Editing a helical minibinder against a DUF2089 domain-containing protein

The target, from a Planctomycetota bacterium, has the sequence: MTRPRHPLQRLDETEQEFVLRLVLASGSLKELATSYGVSYPTIRARLDRLIEKLEDLVAERPRDPLADKLADLVSGGVIAPRTAKELLKLHRAALEES

The starting binder has 92 residues: HRHLTRRARRAQRILSRALNRFRRLKRAGASRIELSAAAQQVLDKYRQLAGENPEDIELMQAMIDNFGRNGDADALENGLQAFIDELIDDLA

Structure prediction before any mutation:
């Protein structure tokens, strides 16, 4: 099973700063809008997009030992990335049919 | 000799810059945490340039995670370069 990095770590730096500022404002979007110098609807839209991204990241599958091994083989120069991708796709398709 | 498209040349410049930052940090003896963050930046740029490639992203993330466990920065660099090389070939 593949264990991705924490969803918050997979955000870009601007997105991480947004989360940090929101937490420091105790969840107040009004304070956040003031601090960023933008309208409340602008902050709301940014938050909604960020929530969608985090929901997708949270829904990712558990760590896959095959993906970990294939990644090691690519890093070691044993197989090409294309080969690793094709093997991973085949494995995932077989699991979904079972 | 292959001709590179405008997209391929742009991707090559962006990804080479990000990977060279990783290399400089590695040579400077940067921590495992700092090297992981630099590698994550390479993956983030790759994602922006490659579009919908979930297997690529999963495998590259796994390489970064394996580095976190084993500390083999040379293997991580090699794997990241291999993915970059294939992306540039695909965009060419």
């Amino acid at each position: 099973m593949t264990r991705p990095r924490h969803p918050l770590q997979r955000l870009d730096e601007t997105e991480q700063e947004f989360v940090l500022r929101l937490v420091l404002a105790s969840g107040s979007l009004k304070e956040l809008a003031t601090s960023y110098g933008v309208s409340y609807p602008t902050i709301r839209a940014r938050l909604d997009r960020l929530i969608e991204k985090l929901e997708d990241l949270v829904a990712e599958r558990p760590r896959d030992p095959l993906a970990d091994k294939l990644a090691d083989l690519v890093s070691g120069g044993v197989i090409a990335p294309r080969t690793a991708k094709e093997l991973l796709k085949l494995h995932r398709a077989a699991l979904e049919e079972s | 000799h292959r001709h590179l498209t405008r997209r391929a040349r742009r991707a090559q410049r962006i990804l080479s810059r990000a990977l060279n930052r990783f290399r400089r940090l590695k040579r400077a003896g940067a921590s495992r945490i700092e090297l992981s963050a630099a590698a994550q930046q390479v993956l983030d740029k790759y994602r922006q340039l490659a579009g919908e490639n979930p297997e690529d992203i999963e495998l590259m993330q796994a390489m970064i995670d394996n580095f976190g466990r084993n500390g083999d920065a040379d293997a991580l660099e090699n794997g990241l370069q291999a993915f970059i090389d294939e992306l540039i070939d695909d965009l060419a």

The binder initially lays helices 3 and 4 against the target's C-terminal region. Binder L59, M63 and F83 cover a nonpolar patch that includes target A67, A71, V74, P81, A84 and L88. Around it, binder D56, E58 and D90 form salt bridges with target K85, R92 and R82, respectively. All structures and binding effects described here are predicted by computation, not measured in a laboratory. Each round edits the working design, the best binder so far.

Round 1 tests Y46F in helix 2. If this edit is made, binding is likely to be comparable. Neither ring holds a steady target contact, so the lost hydroxyl has no partner there to miss. Although the pose shifts, nothing is gained overall, and Y46 stays.

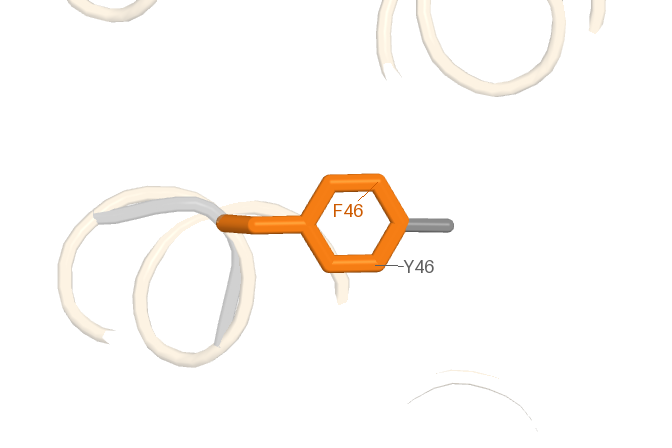
Y46F, with the old binder laid onto the new pose; close-ups show old side chains in gray, new ones in orange and target residues, here too distant to draw, in blue. In every panel, a dashed line is a polar contact in that particular model; a bond that most other predictions lack is treated as absent in the text.

Round 2 tests Q40S, also in helix 2. In silico, it should not alter affinity. Neither polar side chain engages the target consistently, which may be why shortening it matters little. The edit is set aside.

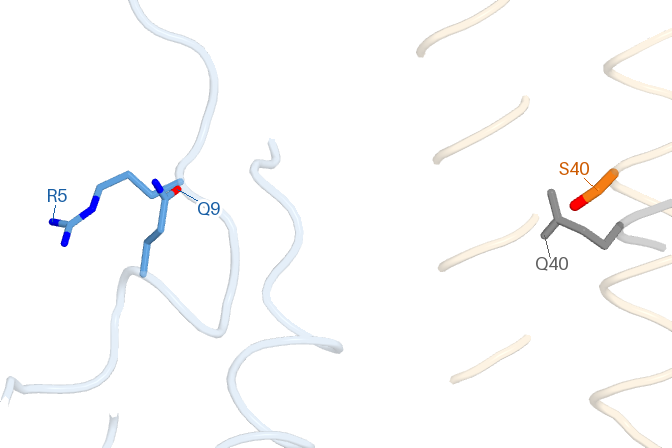
Q40S, with target R5 and Q9.

Round 3 tests E86R in helix 4. Predicted binding is worse than that of the working design. The glutamate rests against target P81 and R82 and hydrogen bonds to the R82 backbone. Arginine keeps the packing but loses that bond and brings positive charge near target R82 and K85, while binder D56 loses its salt bridge to K85. Repulsion is a plausible cause, and E86 stays.

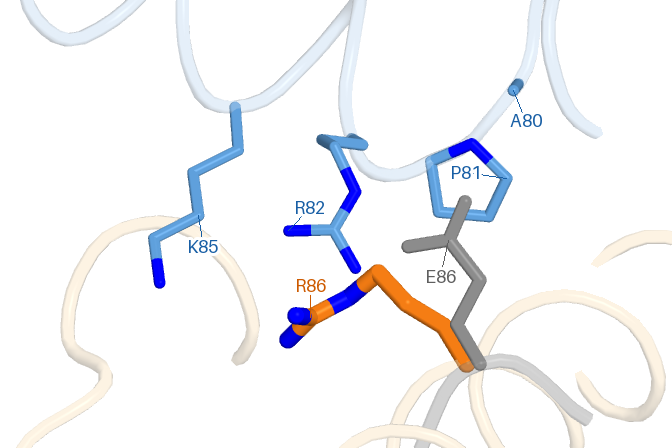
E86R, with target A80, P81, R82 and K85.

Round 4 tests E58D in helix 3. It seems from the model that this edit favors binding. The shorter aspartate keeps the salt bridge to target R92 without the glutamate's close approach to acidic target D64, probably relieving repulsion. The pose also shifts, and binder Q61 and D65 pick up contacts with target R61. E58D enters the working design.

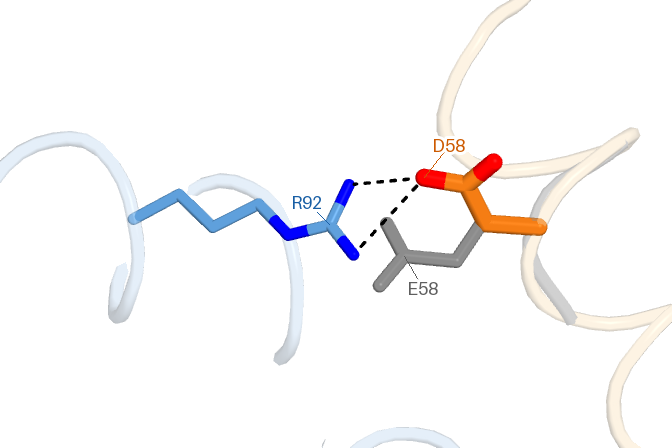
E58D and target R92, with the old binder laid onto the new pose.

Round 5 tests R32E+L59F+R69E. This form is predicted to grip the target far less tightly and is dropped. Binder position 32, in helix 2, has no lasting contact before or after. In helix 3, F59 keeps the leucine's mostly nonpolar neighbors and adds target A71, while E69 trades a salt bridge with target D68 for one with R63. Binder E55 loses its packing against target L88. The larger ring may crowd the patch, but this round cannot separate the edits.

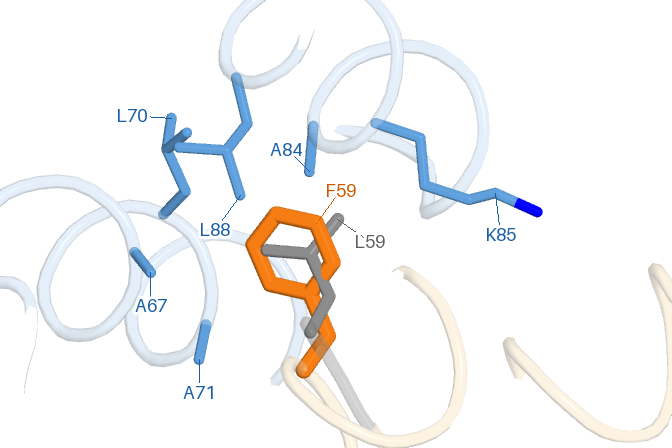
L59F, with target A67, L70, A71, A84, K85 and L88.

Round 6 tests M63L in helix 3. With this edit, binding is likely to be comparable. Leucine still covers target A71 but no longer reaches V74, and binder A75 loses touch with target S75. Either nonpolar side chain apparently serves, and the working design is unchanged.

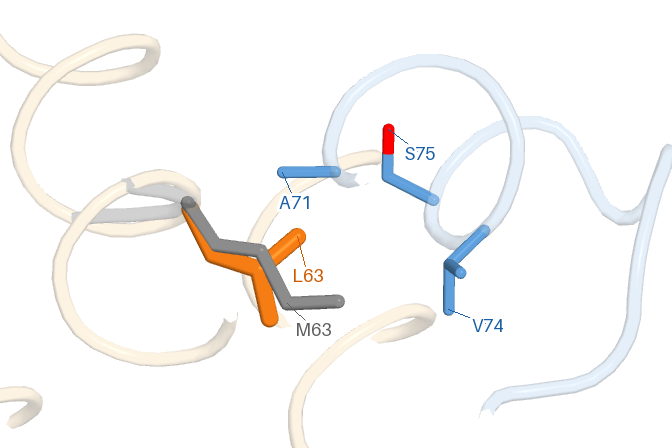
M63L, with target A71, V74 and S75.

Round 7 tests A62S in helix 3. By computation, it should leave affinity about the same. Alanine only grazes target A67, D68 and A71, whereas serine hydrogen bonds to D68. The new bond may simply repay the cost of taking both polar groups from water. The edit is not adopted in this round.

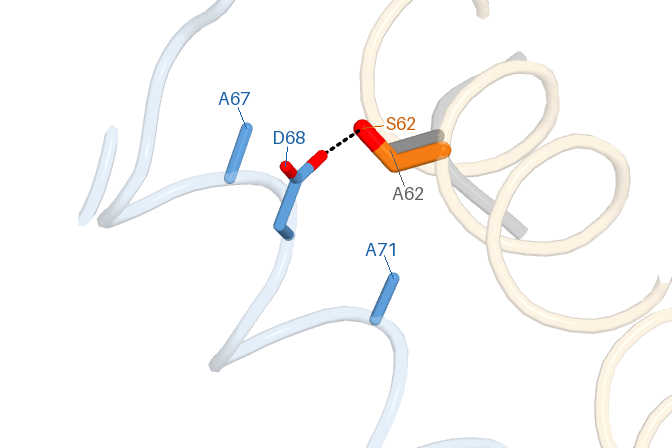
A62S, with target A67, D68 and A71.

Round 8 tests R69E alone. Modelled binding is on par with that of the working design. Arginine pairs with target D68 but sits beside the like-charged target R63. Glutamate pairs with R63 instead, apparently an even exchange, and R69 stays. The loss in round 5 therefore probably involves R32E, L59F or the combination.

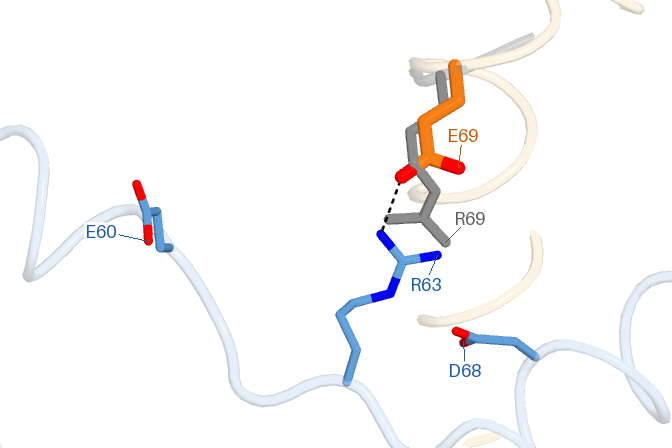
R69E, with target E60, R63 and D68.

Round 9 tests Q40L+A62S+M63L. Placed in the working design, the set seems favorable to predicted binding. Where glutamine had no steady partner, binder L40 packs against target Y36, V38 and T42. Binder S62 hydrogen bonds to target R49 and D68, and L63 covers target A71. The pose shifts, giving up contacts with target R61 and L70 while bringing binder R32 and I33 against target E13, with R32 forming a salt bridge.

Helix 2 now belongs to the interface. Since A62S and M63L were each neutral alone, it is tempting to credit burial of the new leucine at 40, but Q40L is not tested by itself and the edits may depend on one another. All three are carried forward.

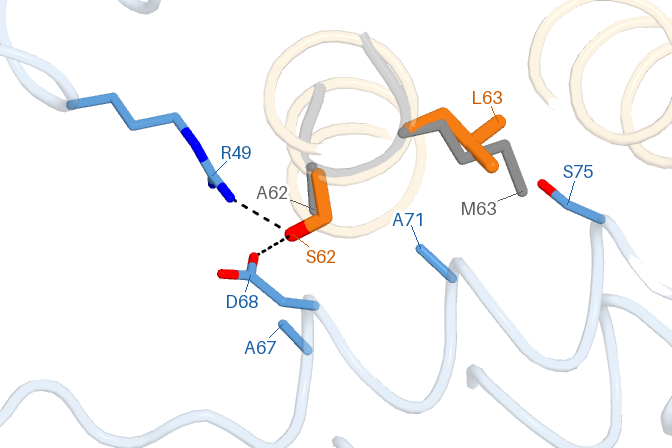
A62S and M63L near target R49, A67, D68, A71 and S75, with the old binder laid onto the new pose.

Round 10 tests I64Y+G68R+R69H in helix 3. This form is expected to hold the target much less tightly. Tyrosine loses the isoleucine's packing against target R46. Binder R68 forms a salt bridge with target E55, where glycine only brushed target D12 and T14, and H69 loses the arginine's faint contacts. The binder shifts and releases target E13. No single edit can be blamed, and all are discarded.

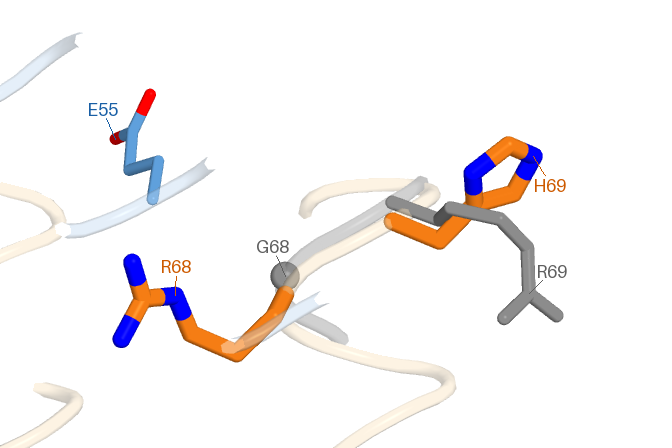
G68R and R69H with target E55, the old binder laid onto the new pose.

Round 11 tests Q41M in helix 2. If it is made, binding is likely to be better. Glutamine hydrogen bonds to the backbone of target Y36 and lies against V38, while methionine keeps just the V38 contact. The contacts alone do not explain the gain, though a nonpolar side chain may be cheaper to bury beside valine. Q41M joins the working design.

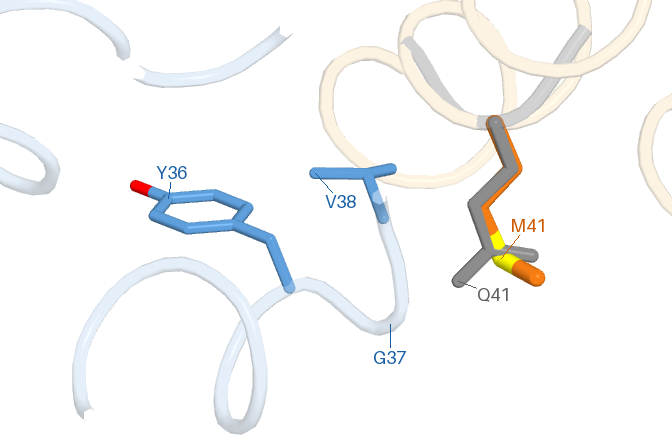
Q41M, with target Y36, G37 and V38.

Round 12 tests D56W in helix 3. In silico, it should lower affinity sharply. Tryptophan packs against target P81 and K85 but cannot replace the aspartate's salt bridge to K85. The pose changes, and helix 2 leaves target E13 for contacts with target H6, I51 and L54. Both lost charge and added bulk may contribute, and D56 stays.

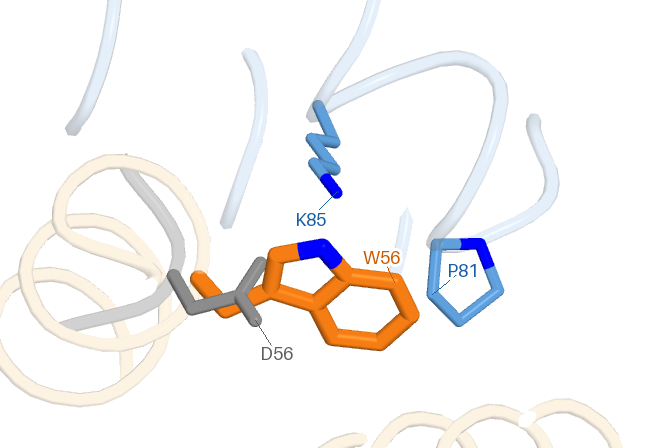
D56W near target P81 and K85, with the old binder laid onto the new pose.

Round 13 tests D65N in helix 3. Computed binding is far worse than that of the working design. In the current pose the aspartate forms salt bridges with target R46 and R49, despite lying near acidic target E15 and D68. Asparagine finds no steady partner, and the binder shifts away from target E13. Because the two side chains are nearly the same size, charge is the likely requirement. The edit is rejected.

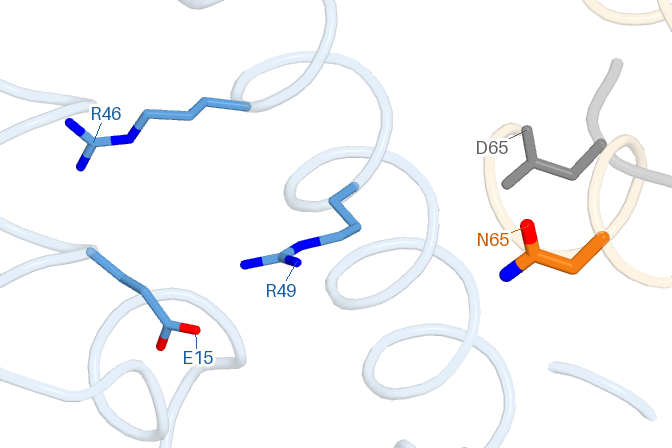
D65N, with target E15, R46 and R49.

Round 14 tests D65L. In the model, this edit seems strongly unfavorable to binding. Leucine cannot pair with the two arginines and instead meets target H6, P7 and R61 in an altered pose that again lacks the contacts with target E13. Nonpolar packing apparently does not replace the salt bridges, so D65 stays.

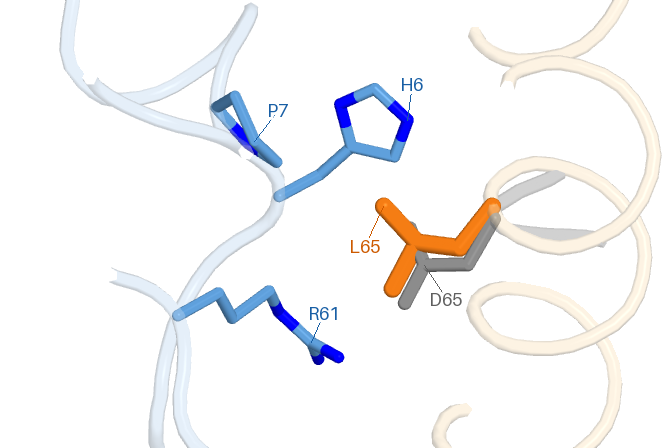
D65L near target H6, P7 and R61, with the old binder laid onto the new pose.

Round 15 tests P54F+E55M+A75V. This form is predicted to grip far less tightly. In helix 3, F54 loses the proline's slight contact with target R92, while M55 retains packing against target K85, L88 and K89 and adds R92. In helix 4, V75 preserves the backbone hydrogen bond to target S75. Farther off, binder R32 loses target E13 and binder Q61 loses target R46. Removing a proline or an acid beside a basic surface could be costly, but the cause is unresolved. None of the edits is kept.

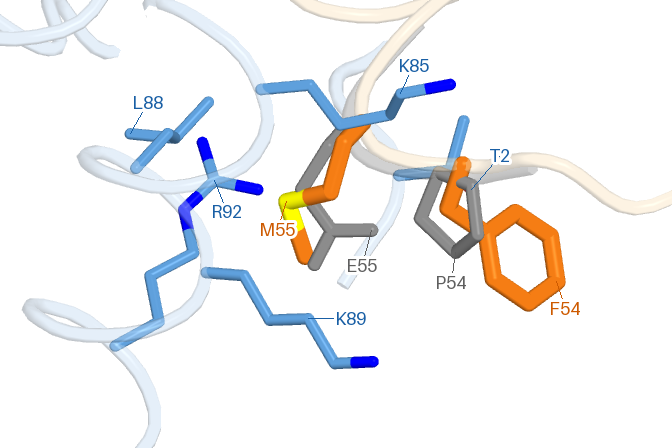
E55M and P54F with target T2, K85, L88, K89 and R92, the old binder laid onto the new pose.

Round 16 tests D65Q. If this edit is made, binding is likely to be much poorer. Glutamine hydrogen bonds to target R61 in a shifted pose, and the salt bridges to target R46, R49 and E13 disappear. Three uncharged replacements of different shapes now fare alike, strengthening the inference that this position needs negative charge. D65 is retained.

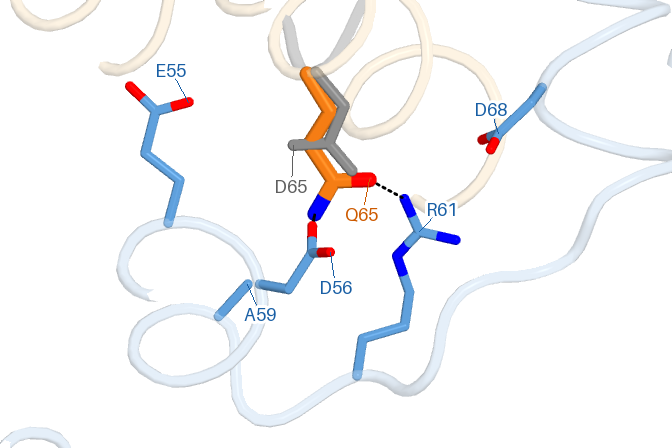
D65Q with target E55, D56, A59, R61 and D68, the old binder laid onto the new pose.

Round 17 tests A82F in helix 4. In silico, it should not appreciably change affinity. Alanine touches target P81, and phenylalanine extends the contact to target V74 and G77. The ring apparently fits, but more contact brings no clear benefit, and A82 stays.

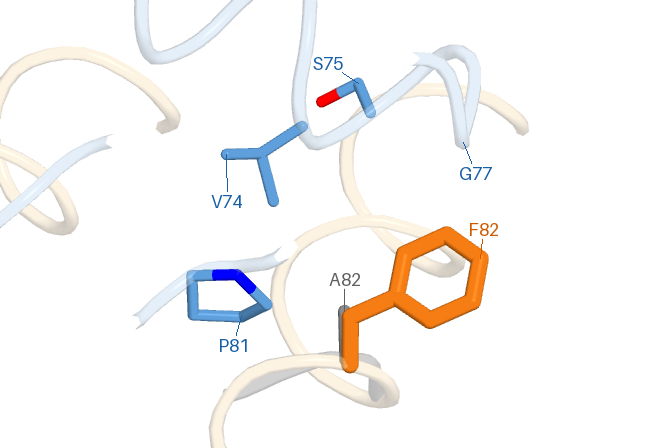
A82F, with target V74, S75, G77 and P81.

Round 18 tests A75Q in helix 4. Predicted binding is level with that of the working design. Glutamine adds packing against target S75 and keeps the hydrogen bond to it. That bond uses the binder's backbone, which may explain why the side chain matters little. The edit is set aside.

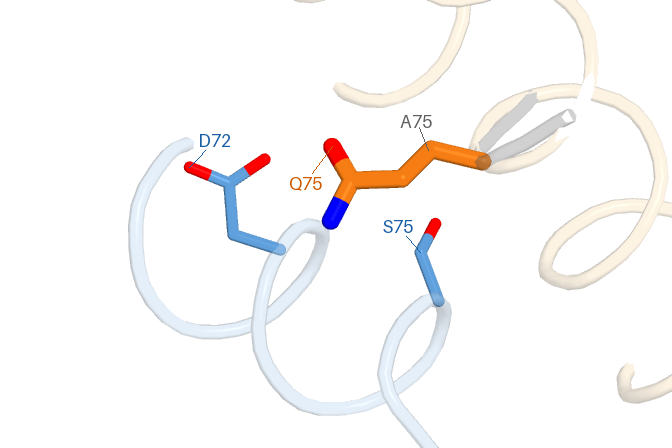
A75Q, with target D72 and S75.

Round 19 tests R69W in helix 3. It seems from the prediction that this edit is highly unfavorable to binding. Arginine now only skims target D12 and D68, and tryptophan scarcely meets target R63, so the local contacts do not explain the loss. The binder shifts and loses target E13, perhaps because the bulky ring fits the working pose poorly. R69 stays.

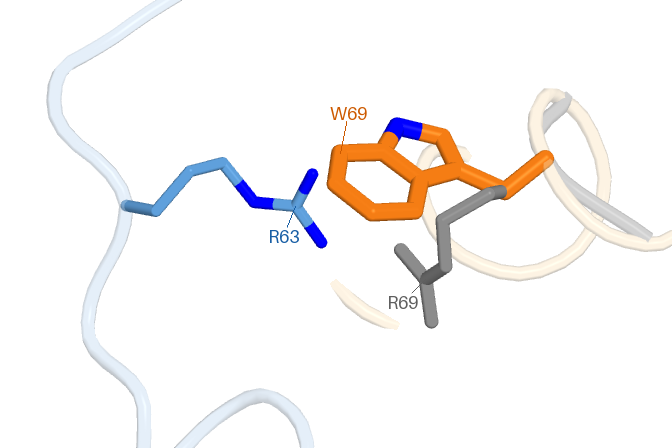
R69W and target R63, with the old binder laid onto the new pose.

The best design carries Q40L+Q41M+E58D+A62S+M63L. Its interface is modelled with confidence, and it is predicted to bind far better than the starting binder.

Its sequence is: HRHLTRRARRAQRILSRALNRFRRLKRAGASRIELSAAALMVLDKYRQLAGENPEDIDLMQSLIDNFGRNGDADALENGLQAFIDELIDDLA

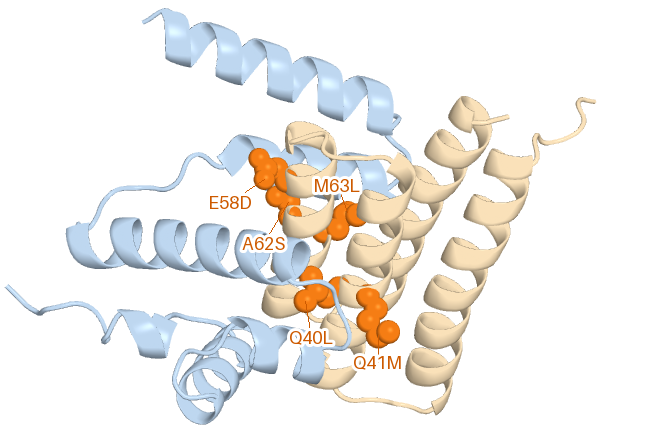
The final complex, with the target in pale blue, the binder in pale orange and side chains that differ from the start as orange spheres.

The predictions favor a binder that spans two largely nonpolar patches on this target. Binder L59, L63 and F83 cover the C-terminal patch, while L40 and M41 supply aliphatic surface around target V38. Helix 2 is further supported by binder D44, which hydrogen bonds to target S39 and T42, and by binder R32 and I33 at target E13, contacts that are lost repeatedly in the poorer variants.

They also favor acids facing the target's basic residues. The clearest case is binder D65 at target R46 and R49, with the small, polar binder S62 bonding nearby. Binder D56 suits target K85, binder E86 suits target R82 and K85, and a short aspartate at binder position 58 suits target R92. The changes to avoid are neutralizing binder position 65, reversing the charge at 86 and placing tryptophan at 56 or 69. Larger side chains at binder positions 75 and 82 can be tolerated, but their extra contacts bring no predicted gain.